# A nanobody against 4-hydroxy-4-methyl-2-oxoglutarate aldolase

The target is 4-hydroxy-4-methyl-2-oxoglutarate aldolase from Gammaproteobacteria. The site is a largely helical surface with several acidic side chains, bordered by loops.

Target sequence: MNDFVVADLCDQNDDIEIIKPIFQSYGLNKSFSGKIKTVKVHNDNSYIKKLLENDGDGFIMVVDGGGSLECALMGDNLAEQACKNNWKGILINGCIRDSEIINTLPISIKALNTCPIKSIKNNKGEYDSNLSFGGVTFINGNYIYSDSDGIIISTKDLLQEN

Starting nanobody (VHH): EVQLVESGGGLVKPGGSLRLSCAASGRPVSSLTMAWFRQAPGKEREFVSAITTRGVTVYADSVKGRFTISRDNAKNSLYLQMNSLRAEDTAVYYCAAMDTRAPVNKAEYYGYWGQGTLVTVSS

All structures and changes in binding come from computation, not from measurement. Numbering runs sequentially along each chain and follows no antibody scheme. Each variant is compared with the parent sequence, the best design up to that point.

Initially, the binder's CDR2 loop hydrogen-bonds through Thr52 to target Glu80 and through Arg54 to target Asn77, while its Val56 rests against target Glu80, Cys83, Lys84 and Pro106. In CDR3, Arg101 forms salt bridges with target Asp76 and Asp98, and Pro103 lies against target Glu100 and Ile101.

## The CDR loops and the acidic surface

For the T53I+R101N+V104L variant, predicted affinity falls relative to the parent sequence. Binder Thr53 and Val104 only graze the target, whereas Arg101 pairs with its aspartates. Losing that positive charge is a plausible cause, but the swaps are not separated and the variant has no reliable bound model.

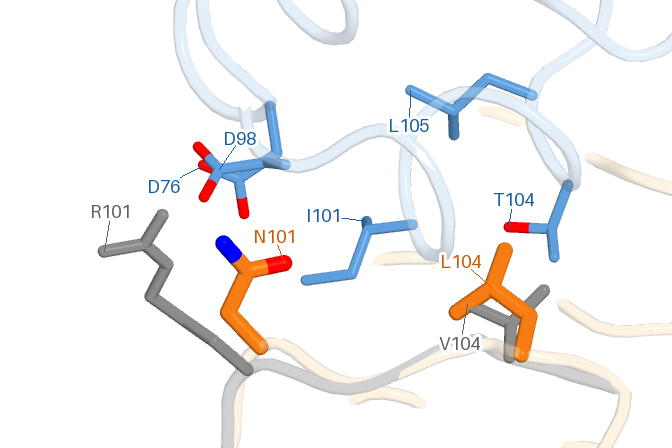
R101N+V104L overlaid on the parent pose near target Asp76, Asp98 and Thr104, with old side chains gray, new ones orange and target residues blue. Each close-up shows one of several predicted models, with close polar atoms joined by dashes; the description keeps to bonds found in a majority of the models.

The R54S+P103N+N105D form is predicted to perform worse than the parent sequence. Its placement is uncertain. Serine is probably too short to keep the hydrogen bonds from binder Arg54 to target Asn77, while the other swaps remove the proline ring and add negative charge near an acidic surface.

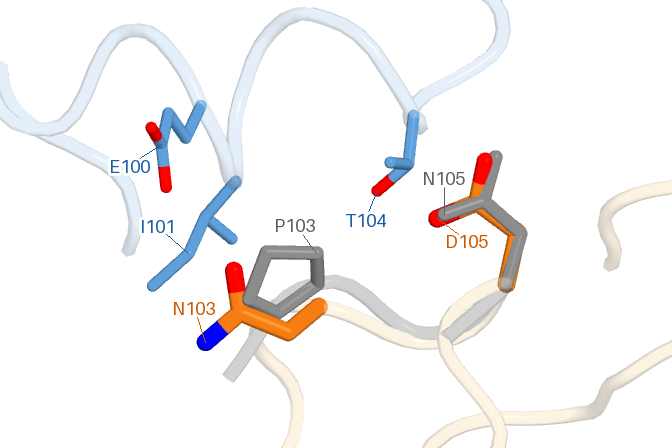
P103N+N105D overlaid near target Glu100, Ile101 and Thr104.

The computed verdict on R54N+V56W+R101V is that it destabilizes binding. No dependable pose emerges. The binder gives up the arginines that engage target Asn77, Asp76 and Asp98, and tryptophan may crowd the space valine occupies.

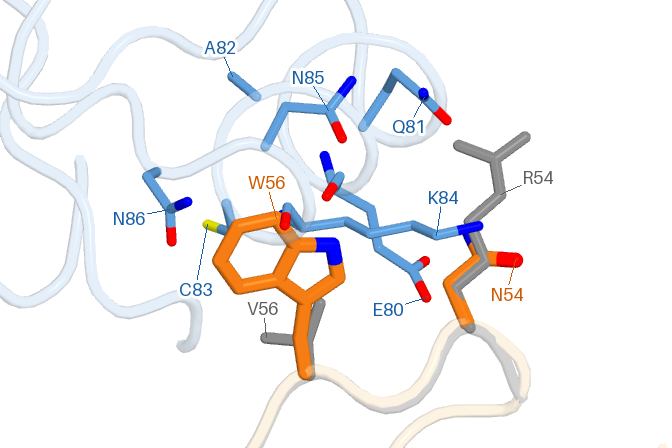
R54N+V56W overlaid near target Glu80, Cys83 and Lys84.

When P28S+L32F+K106L is introduced into the parent sequence, modelled binding weakens. None of the original residues, in CDR1 and CDR3, touches the target steadily, and the variant cannot be placed with confidence, so contacts do not explain the result.

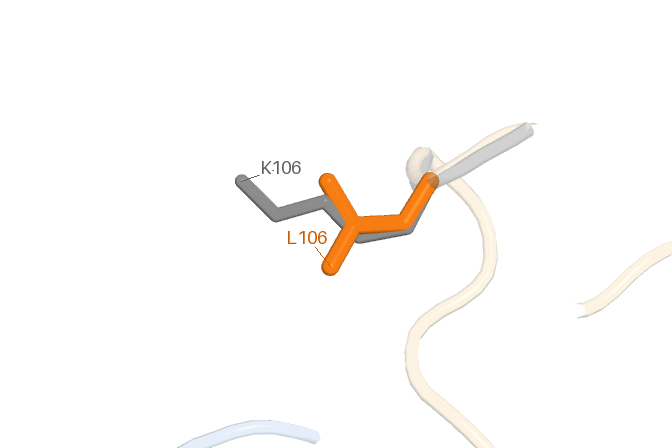
K106L overlaid on the parent pose, with no target residue close enough to draw.

Against the parent sequence, P103N loses on predicted affinity. Binder Pro103 sits against target Glu100 and Ile101, while asparagine has no well-defined position. Proline offers a nonpolar ring and restrains the backbone, and either property may matter.

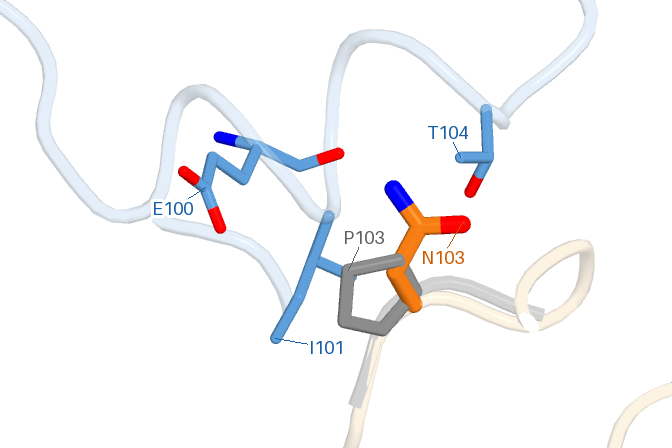
P103N overlaid near target Glu100, Ile101 and Thr104.

With T52Y, computed affinity drops below that of the parent sequence. Binder Thr52 both hydrogen-bonds to target Glu80 and fits against it. Tyrosine keeps a hydroxyl but carries it on a large ring, which may be why no convincing pose results.

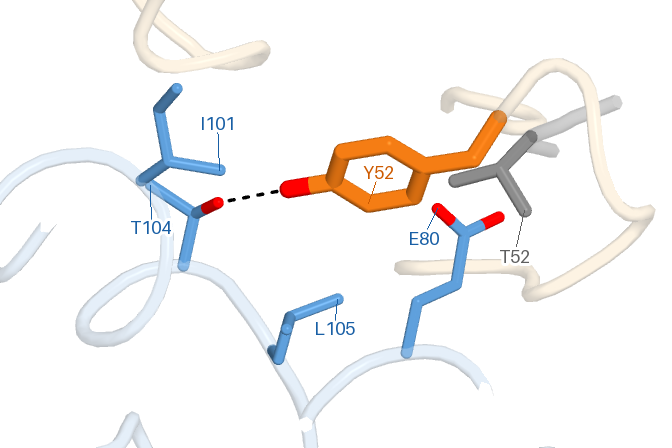
T52Y with target Glu80, Ile101, Thr104 and Leu105.

The V56Y+V58S+N105L form is expected to bind less well than the parent sequence. Its contacts are unresolved. Binder Val58 and Asn105 are peripheral, so crowding at the more closely packed position 56 is a reasonable, unproven explanation.

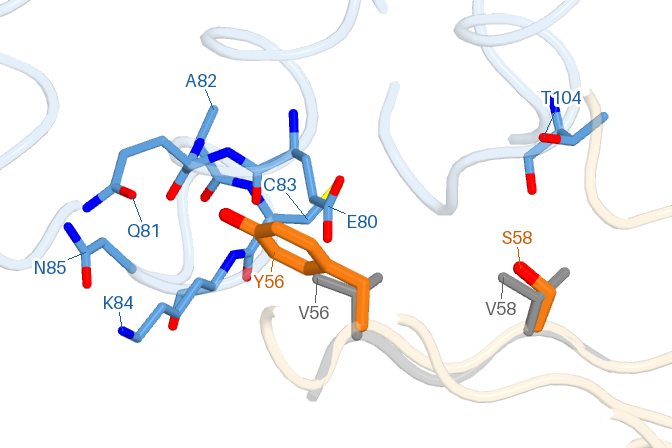
V56Y+V58S overlaid near target Glu80, Cys83, Lys84 and Thr104.

## CDR3 beside target Thr104

V104L is predicted to be strongly stabilizing for binding and is carried forward. Valine only brushes target Thr104, whereas leucine settles against it and gains a backbone hydrogen bond to it. Binder Arg101 also trades its salt bridge with target Asp98 for one with Glu80, suggesting that the longer side chain helps reseat CDR3.

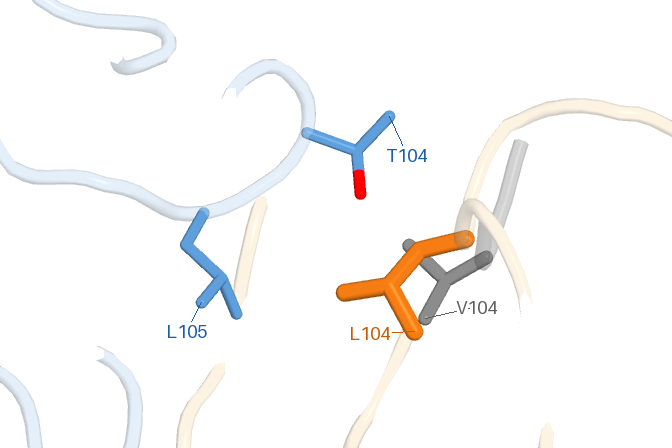
V104L with target Thr104 and Leu105.

When N105F is introduced into this new parent sequence, predicted binding is greatly weakened. Binder Asn105 scarcely meets target Thr104, and the phenylalanine variant has no trustworthy pose. The contacts leave so large a loss unexplained.

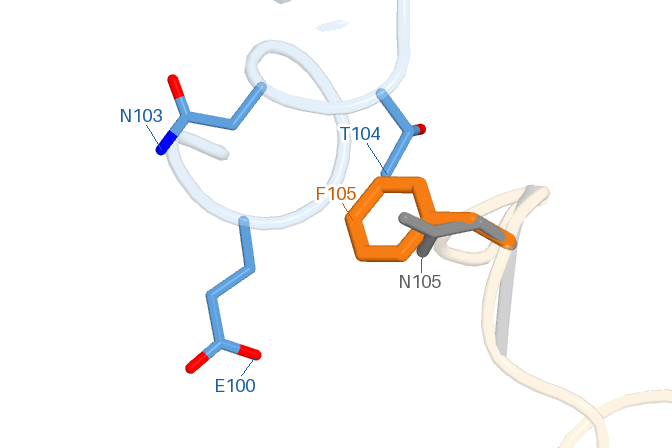
N105F overlaid near target Glu100, Asn103 and Thr104.

## The target's Glu80 helix and Leu28 edge

Against the parent sequence, T53R+R54L+N105F wins on predicted affinity, and all three swaps are carried forward. Binder Arg53, like the threonine before it, only skims target Glu80. Binder Leu54 gives up arginine's hydrogen bonds to target Asn77 and a backbone bond to Lys84, but lies against Glu80 and Lys84 and makes a backbone hydrogen bond to Glu80. Leucine plausibly suits the hydrocarbon stems of these charged residues. Binder Phe105 now rests on target Leu28 and Thr104, so the penalty it incurred alone appears to depend on CDR2.

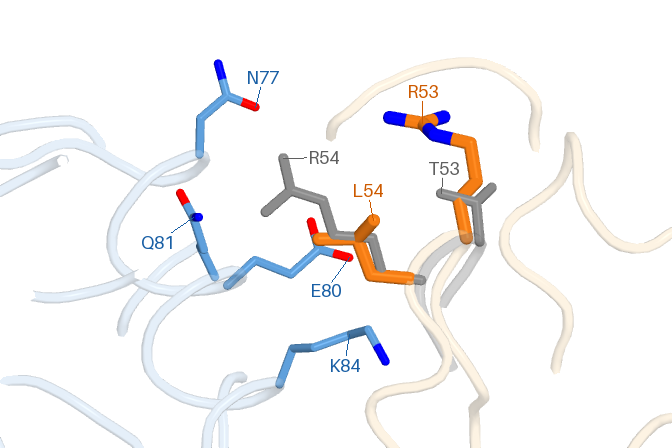
T53R+R54L with target Asn77, Glu80, Gln81 and Lys84.

For T52Y+L54I+F105H, modelled affinity falls sharply relative to the parent sequence. No clear pose remains. The binder's tyrosine swap was already unfavorable alone, though branched isoleucine beside target Glu80 and more polar histidine beside target Leu28 may also contribute.

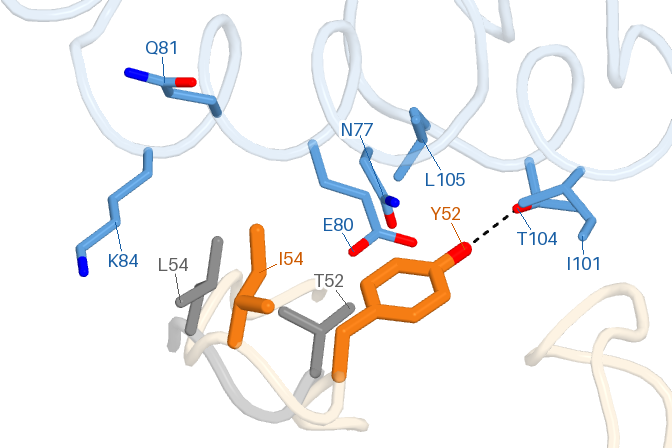
T52Y+L54I with target Asn77, Glu80, Lys84 and Ile101.

The F105N form is predicted to perform on a par with the parent sequence, which keeps Phe105. Asparagine loses the packing against target Leu28 and only grazes Thr104, while binder Leu54 gains a backbone hydrogen bond to target Lys84. The ring therefore seems dispensable, which points to T53R+R54L as the source of the earlier gain without separating those two swaps.

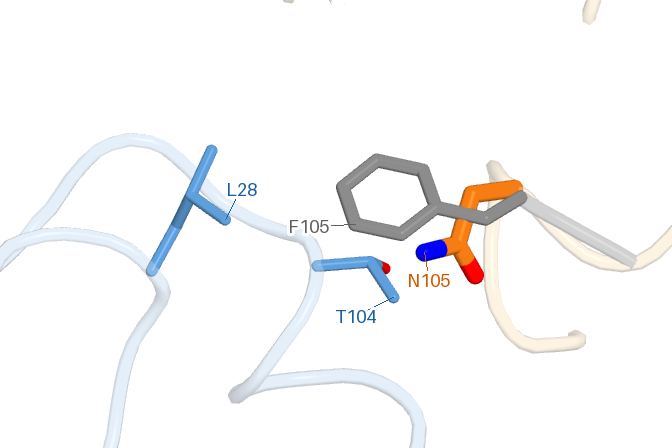
F105N with target Leu28 and Thr104.

## The CDR2 flank and the CDR3 turn

T52S+V58T+P103N is computed to be strongly destabilizing for binding. The complex is poorly defined. Binder Pro103 is again taken from target Glu100 and Ile101, a change unfavorable alone in the starting design, and Ser52 lacks a methyl group that may help the fit against target Glu80.

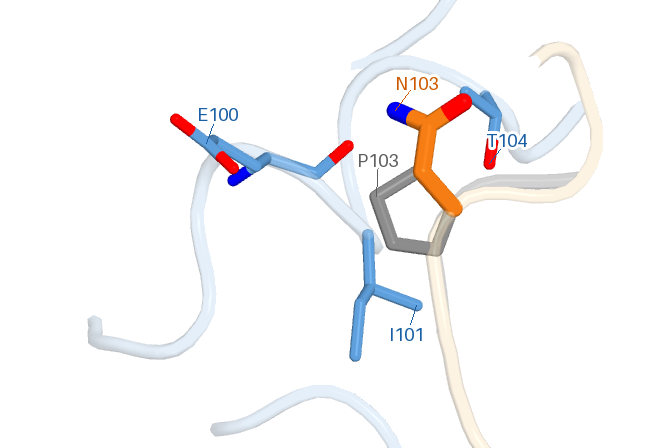
P103N overlaid beside target Glu100, Ile101 and Thr104.

Introducing L54D+V58A+A102G into the parent sequence greatly weakens predicted binding. The new contacts cannot be assigned. Aspartate in place of binder Leu54 may be repelled by target Glu80, while the other swaps trim marginal contacts and glycine may loosen CDR3.

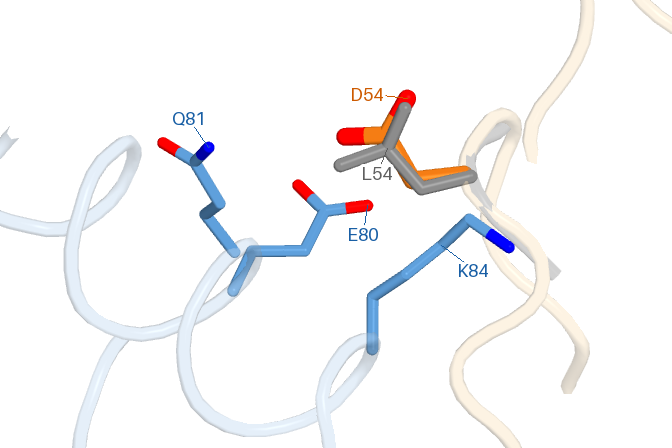
L54D overlaid near target Glu80, Gln81 and Lys84.

Against the parent sequence, R53T+A102G+F105T loses heavily on computed affinity. It lacks a reliable pose, yet binder Arg53 and Ala102 hardly touch the target, and Phe105 can give way to asparagine. Contacts thus explain little, though lost positive charge or added flexibility could matter.

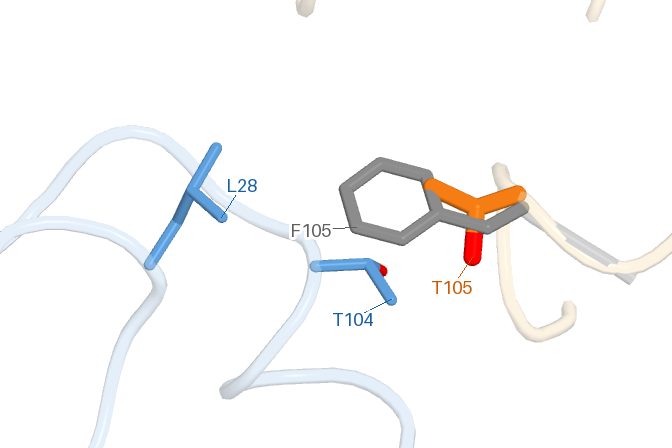
F105T overlaid near target Leu28 and Thr104.

For T57H+P103A+L104K, expected affinity falls far below that of the parent sequence. No settled arrangement is found. Binder Thr57 only brushes target Pro106, so the likelier causes are the loss of proline beside target Ile101 and a charged lysine replacing leucine at target Thr104.

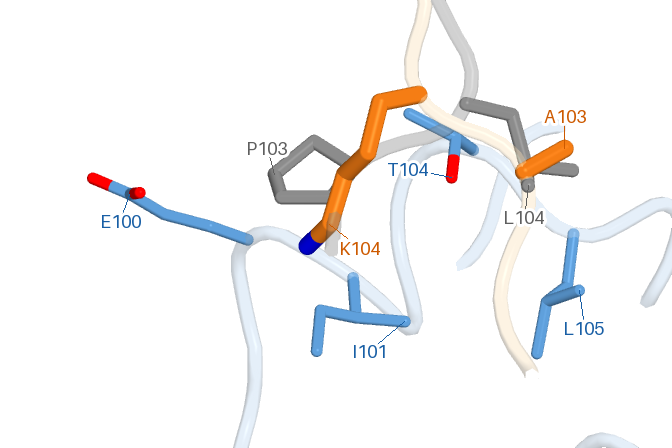
P103A+L104K overlaid near target Glu100, Ile101 and Thr104.

## The whole interface

The best design is T53R+R54L+V104L+N105F, which has a confidently modelled interface and is predicted to bind far better than the starting nanobody.

Final sequence: EVQLVESGGGLVKPGGSLRLSCAASGRPVSSLTMAWFRQAPGKEREFVSAITRLGVTVYADSVKGRFTISRDNAKNSLYLQMNSLRAEDTAVYYCAAMDTRAPLFKAEYYGYWGQGTLVTVSS

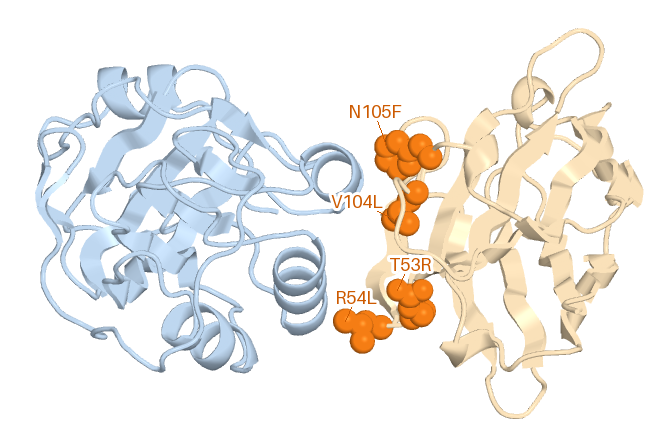
The final complex, with the target pale blue, the binder pale orange and the side chains of T53R+R54L+V104L+N105F as orange spheres.

In the binder's CDR2, the predictions favor a small hydrogen-bonding threonine at 52 for target Glu80, leucine at 54 (introduced together with Arg53) along target Glu80 and Lys84, and a compact valine at 56 against target Cys83, Lys84 and Pro106. In CDR3, they favor a positive arginine at 101 for target Asp76, Asn77 and Glu80, and proline at 103 against target Glu100 and Ile101. Leucine at 104, against target Thr104, gives the clearest predicted gain from a single swap. Binder position 105 accepts phenylalanine or asparagine once Arg53 and Leu54 are present.

The predictions disfavor tyrosine at binder position 52 and asparagine at 103, each tested alone. On the weaker evidence of combined swaps, they also argue against aromatic bulk at 56, an acid at 54, a neutral residue at 101, glycine at 102 and lysine at 104.